# Minibinder mutations against a peptidase A2 domain-containing protein

The target was a peptidase A2 domain-containing protein from the Microgenomates group.

Target sequence: MKPIQLASPIKVWYKPLPRFPRISWPIIDIRLSHGNRSLPQPVLALVDSGASFSILHVEVAKFLGFDLKKLGKPQPIGISVSGSYRTWILPEPITVNIYGFSFEFNFSVIDNPGLIWPCILGEDSIFQAAKLDFQRFKGYFEIRFRQDRN

Starting binder: ETLYDEALRLAALYYLMDERGKKSSFEEFRKEYRKAALEAGVPPEEIDRALDELKKGFKDKVRKVADEIERKSQ

A model of the two together, with the target as the first chain:
Amino acid sequence: MKPIQLASPIKVWYKPLPRFPRISWPIIDIRLSHGNRSLPQPVLALVDSGASFSILHVEVAKFLGFDLKKLGKPQPIGISVSGSYRTWILPEPITVNIYGFSFEFNFSVIDNPGLIWPCILGEDSIFQAAKLDFQRFKGYFEIRFRQDRN
Amino acid sequence: ETLYDEALRLAALYYLMDERGKKSSFEEFRKEYRKAALEAGVPPEEIDRALDELKKGFKDKVRKVADEIERKSQ
């Protein structure tokens, strides 16, 4: 087995959103695709260590070709930063490009009609693929992607 | 669910991230959406029909859907 290797650090500033200008968020631009469908533009993903499961917005999942009526029964209600909502695991992983690095991550959708995030990257995705160093009082965090698999 | 409905809801999601409307401009959205849909194998006629319909009252339609999402987030 190869030893764990980390890419050079990527510094990412916490950023306010136009509709939420008083809060700076740990957000990154990502590109999403599944099969031969790619989102037309990058979307903002929230990096959230409090999310046990990564979440994709239902409209993003639909565009990427998932038929939400065929997802079956929801998972048991879990606790998340968005409260208690039912979740459905998407049956196939999604290709996520982050700063030129490409990953296959699994996502769930939730029944939250007020979700504003196109994507939430949680403990089962970005935190498995990278070392994250949150320096909130300095206004930035750093990402070092693992390279020990390719 | 129609290609029109999918496009409208996706545009509303982009609008939520940029309340000044820069990313919800119809012509910017049309260009990028058309490119992505063509690459996904959607017939051009179907894409253009949906986008031509979406153009009619685009900002008001997108604002209405985005406001509904935001209202439910509170």

All structures and binding effects here were computed, and none has been tested experimentally.

## The rim and the face opposite the target's Pro40 and Phe63

The first step, E6K/K72A, was predicted to be advantageous and became the running best. The binder's Glu6 had grazed the target's Arg37 and Lys62, whereas Lys6 lay lightly against the target's Glu59. Ala72 kept the packing that Lys72 had made on the target's Pro113, so that contact needed no long side chain. These small changes did not clearly explain the gain.

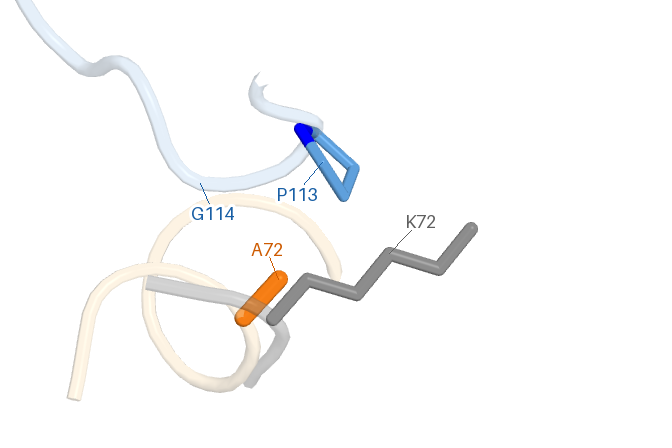
K72A beside the target's Pro113 and Gly114, with the old side chain gray, the new one orange and target residues blue. Each close-up shows one of several predicted models, with close polar atoms joined by dashes; the text goes by what most predictions agree on, which may be fewer bonds.

E32L/V65L was predicted to be severely damaging and was dropped. The binder's Glu32 had rested on the target's Pro40 and Gln41, while Val65 had made no steady contact. The variant could not be placed reliably on the target, leaving it unclear which leucine was responsible.

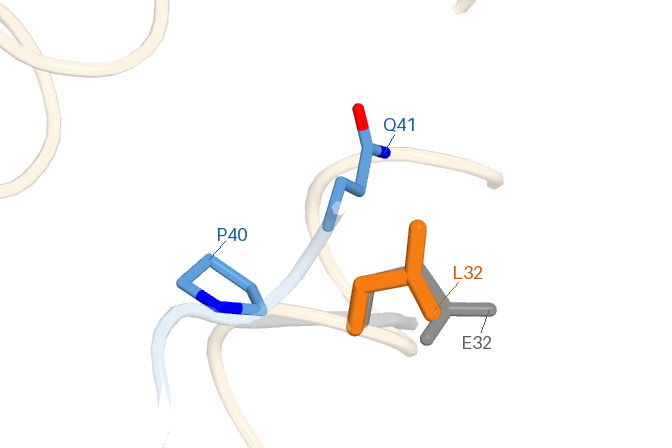
E32L near the target's Pro40 and Gln41, with the variant laid onto the earlier pose.

G21F/Y33W/A37L was predicted to be strongly advantageous, and all three mutations were kept. The binder's Tyr33 had packed on the target's Phe63, and the broader Trp33 reached Pro40 as well. Leu37 met Phe63, which alanine had not, while Phe21 only brushed the target's Gln41. The binder's Leu10 also moved off Pro40 and gained the target's Glu59 and Val60. Fuller coverage of this nonpolar patch probably helped, though no single mutation could be credited.

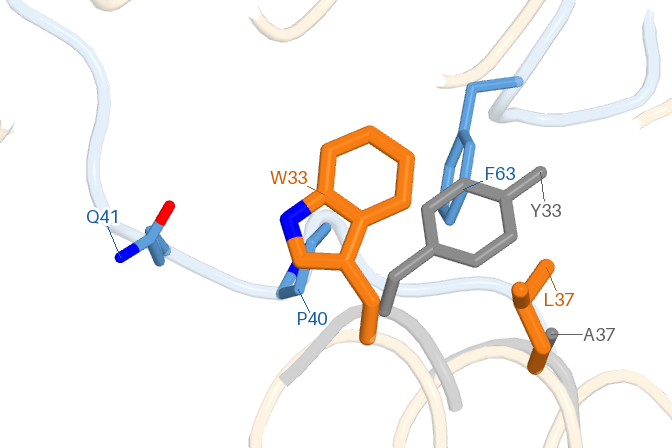
Y33W and A37L with the target's Pro40, Gln41 and Phe63.

## Around the target's Pro18, Arg19 and Pro118

The next step, Y15R/K22H, was predicted to be damaging and was set aside. The binder's Tyr15 had just touched the target's Pro18 and Arg19, and Arg15 put a positive charge close to that arginine. His22 preserved the lysine's packing on Pro18 and removed a similar charge clash, but the binder's Asp18 lost the target's Leu44. The new repulsion may have outweighed the relief.

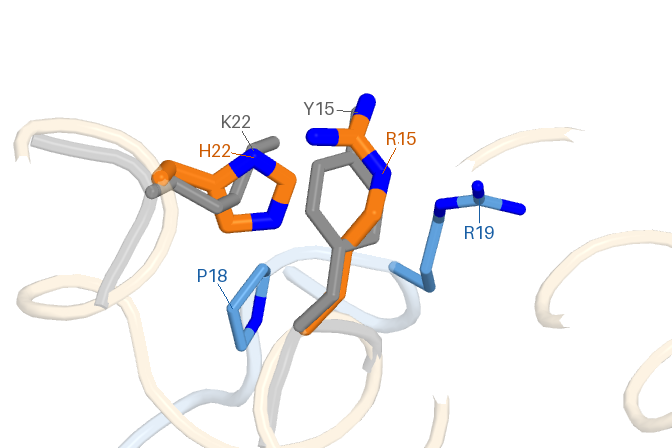
Y15R and K22H near the target's Pro18 and Arg19.

On its own, M17S was predicted to be advantageous, and it joined the running best. The binder's Met17 had touched the target's Leu17, Ile116, Trp117 and Pro118, of which serine retained only Pro118. The binder's Lys22 also ceased to lie near the target's Arg19. Methionine may have been too bulky here, with the smaller side chain letting the binder settle more comfortably.

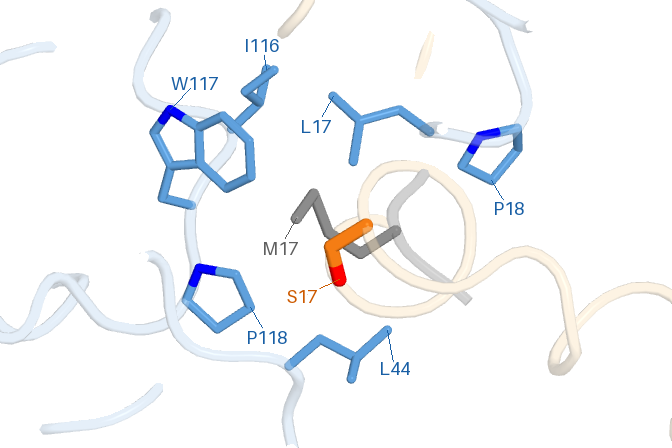
M17S among the target's Leu17, Ile116, Trp117 and Pro118.

For S17M/W33Y, the predicted effect was severely damaging, and the running best stood. The binder's Ser17 had packed on the target's Pro118, and Trp33 on Pro40 and Phe63, but the variant had no dependable bound arrangement. Both replacements had been present in the starting binder, so their effect seemed to depend on the surrounding mutations.

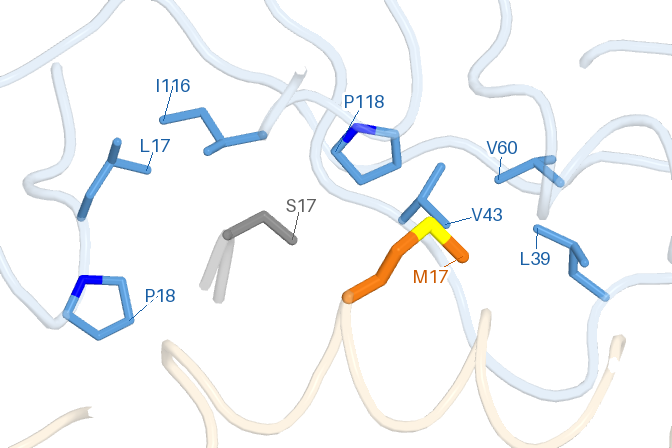
S17M near the target's Leu17, Ile116 and Pro118, with the variant laid onto the earlier pose.

L13N/E39N was predicted to be damaging and was not kept. The binder's Leu13 had packed on the target's His57 and Ile116. Asn13 touched His57 and Pro118 and hydrogen-bonded to the Ile116 backbone, while Asn39 turned a glancing contact with the target's Asn36 into a backbone hydrogen bond. The binder's Trp33, however, lost the target's Phe63. The added bonds may not have repaid the loss of nonpolar packing.

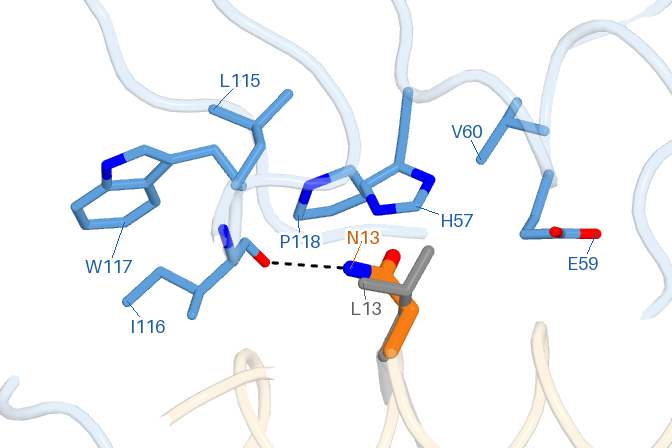
L13N with the target's His57, Ile116 and Pro118.

## The hydrophobic center and its flanking charges

K22Y/W33Y/L37N was predicted to be highly damaging and was discarded. None of the new side chains held a steady target contact. Binder position 22 gave up a light touch on the target's Pro18, position 33 left Pro40 and Phe63, and position 37 left Phe63. The binder's Leu10 also lost the target's Glu59 and Val60. A smaller ring and a polar amide probably covered the hydrophobic patch poorly, shifting the binder.

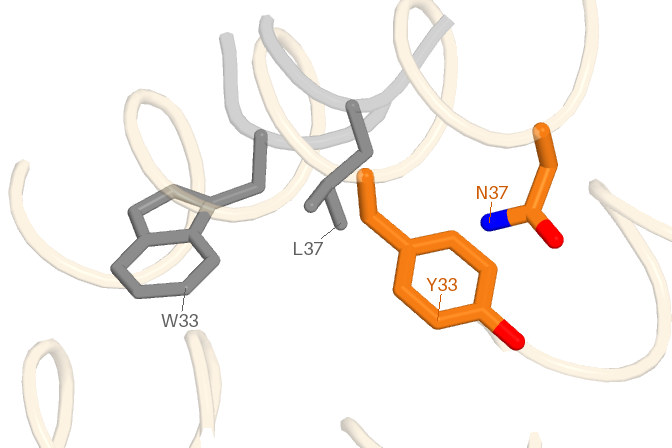
W33Y and L37N, with the earlier binder laid onto the new pose.

The step L10M/E19G/W33R was also predicted to be severely damaging and went no further. The binder's Leu10 had packed on the target's Glu59, Val60 and Phe63, Glu19 on Pro18, and Trp33 on Pro40 and Phe63. No trustworthy complex emerged. Arginine would bring charge to a nonpolar patch and glycine could loosen the second helix, but the effects were not separable.

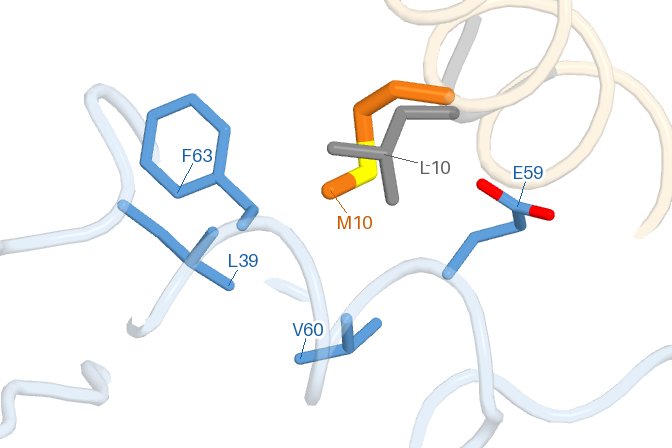
L10M with the target's Leu39, Glu59, Val60 and Phe63.

D67T alone was predicted to be damaging, so aspartate stayed. The binder's Asp67 had formed a salt bridge with the target's Arg19, whereas threonine made no lasting contact. The binder's Glu32 also lost the target's Gln41. The missing charge may have mattered, as may the poor fit of a β-branched residue in a helix.

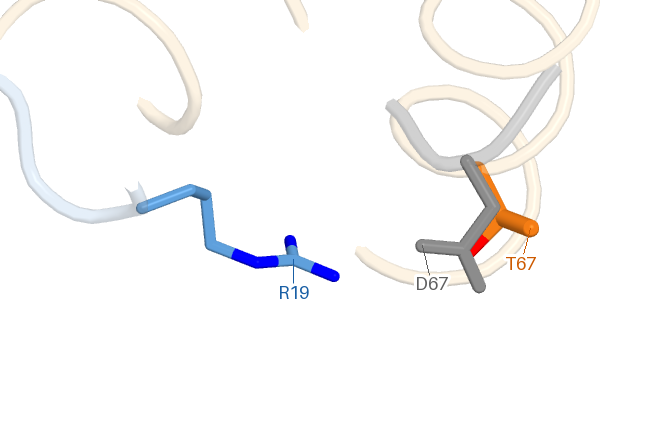
D67T beside the target's Arg19.

With L10I/D18K/S73G, the prediction was severely damaging, and the running best was unchanged. The binder's Leu10 had sat on the target's Glu59, Val60 and Phe63, Asp18 on Leu44, and Ser73 on Gly114. Lys18 might have relieved a like-charge approach to the target's Asp29, but the variant's placement was too uncertain to show this or to single out a cause.

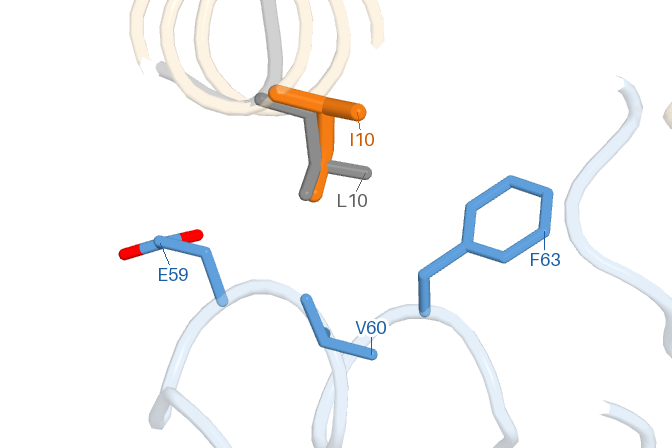
L10I with the target's Glu59, Val60 and Phe63.

E19F was predicted to be damaging and was left behind. The binder's Glu19 had packed on the target's Pro18, and phenylalanine lay against the target's Lys15 instead. The ring appeared to be a poorer match for this edge, perhaps because it gave up both the proline contact and a negative charge near basic target residues.

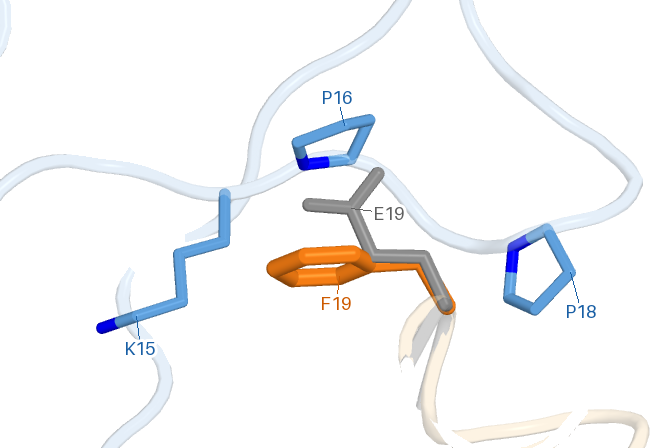
E19F near the target's Lys15, Pro16 and Pro18.

E1N/R9Y was predicted to be strongly damaging and was not adopted. The binder's Glu1 had formed a salt bridge with the target's Lys62, though it also lay near Glu59, and Asn1 merely grazed the lysine. Tyr9 still packed on the target's Glu59 but could not replace the salt bridge from Arg9. Losing these charge pairs together was the likely cost.

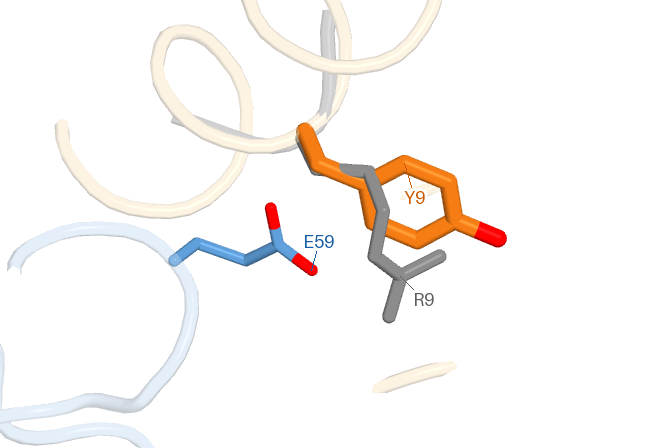
R9Y beside the target's Glu59.

E32S/D67S was predicted to be tolerated, with about no change, and was not carried forward. The binder's Ser32 only skimmed the target's Pro40 and Gln41, where glutamate had packed, and Ser67 lost the salt bridge to the target's Arg19. That bridge therefore looked dispensable here. The earlier cost of D67T may have reflected threonine itself, unless E32S compensated in this variant.

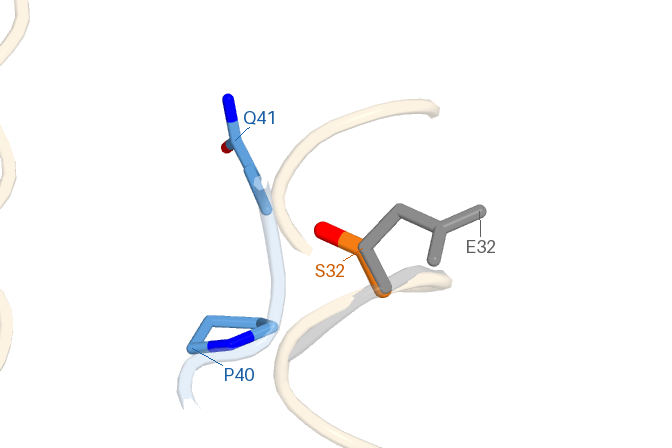
E32S near the target's Pro40 and Gln41.

## The first and third helices

Y4F/S17T was predicted to be advantageous and became the running best. Neither tyrosine nor phenylalanine at binder position 4 held a target contact, and Thr17 packed on the target's Pro118 as serine had. The changes appeared elsewhere: the binder's Leu3 and Ala7 gained the target's Phe63, while Glu1 lost its bridge to the target's Lys62 and its closeness to Glu59. A subtle reseating of the first helix may have outweighed a new approach of the binder's Lys6 to the target's Arg37.

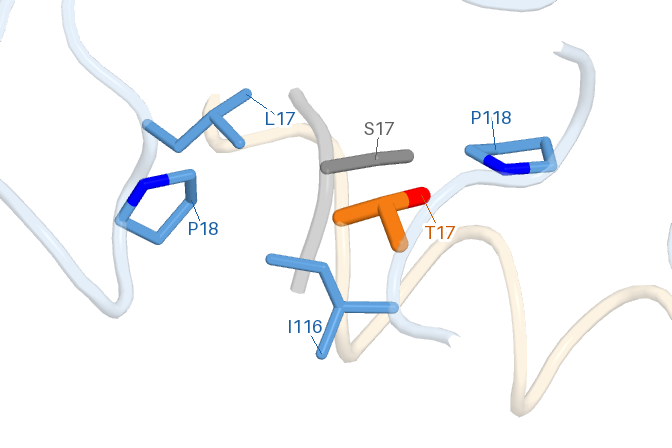
S17T with the target's Leu17, Pro18, Ile116 and Pro118.

The single mutation L37D was predicted to be severely damaging, and leucine was retained. The binder's Leu37 had by then only brushed the target's Phe63, and aspartate formed a salt bridge with the target's Arg37. Yet the binder's Leu3 and Ala7 lost Phe63, although Trp33 regained it, and Arg9 lost its bridge to the target's Glu59. Leucine probably supported the neighboring helix in a way that a short, charged side chain could not.

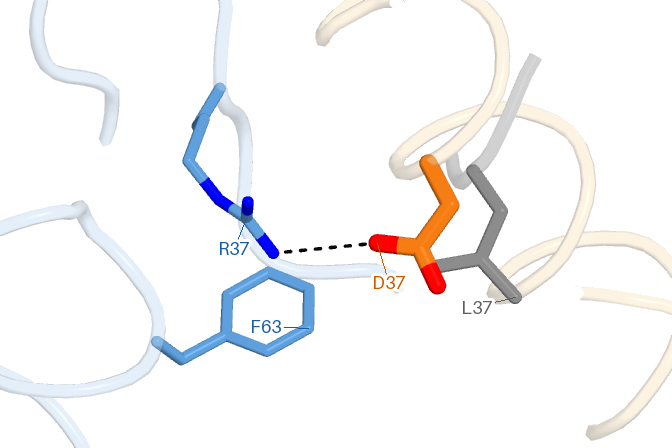
L37D with the target's Arg37 and Phe63.

## What this target wants from a binder

The best design carried Y4F/E6K/M17T/G21F/Y33W/A37L/K72A. Its predicted binding was far better than that of the starting binder, and its interface was modeled with confidence.

Final binder: ETLFDKALRLAALYYLTDERFKKSSFEEFRKEWRKALLEAGVPPEEIDRALDELKKGFKDKVRKVADEIERASQ

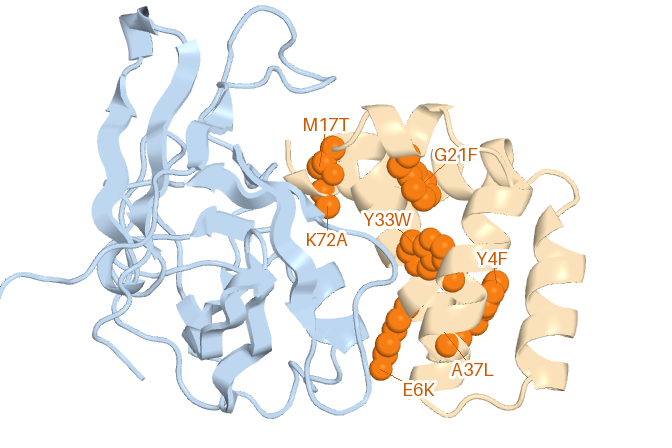
The final complex, with the target pale blue, the binder pale orange and side chains that differ from the start as orange spheres.

The predictions favored a nonpolar center. The binder's Leu3, Ala7 and Leu10 covered the target's Phe63, with Leu10 also reaching Leu39 and Val60. The binder's Trp33 packed on the target's Pro40 and hydrogen-bonded to Gln41, while Tyr14 bonded to the Gln41 backbone and Leu13 packed on His57 and Pro118. Binder position 37 favored leucine despite little direct contact, and position 17 favored a small serine or threonine against the target's Pro118.

Around this center, the best model paired the binder's Arg9, Arg20 and Glu70 with the target's Glu59, Asp29 and Arg19, respectively, although only Arg9 was ever mutated. The binder's Glu19 was preferred to phenylalanine beside the target's Pro18.

The predictions argued against aspartate at binder position 37 and threonine at 67. Less directly, since these changes came in combinations, they disfavored replacing the binder's Arg9, Leu10, Leu13 or Trp33, or adding positive charge near the target's Arg19. New hydrogen bonds and salt bridges did not pay when they came at the expense of the central packing.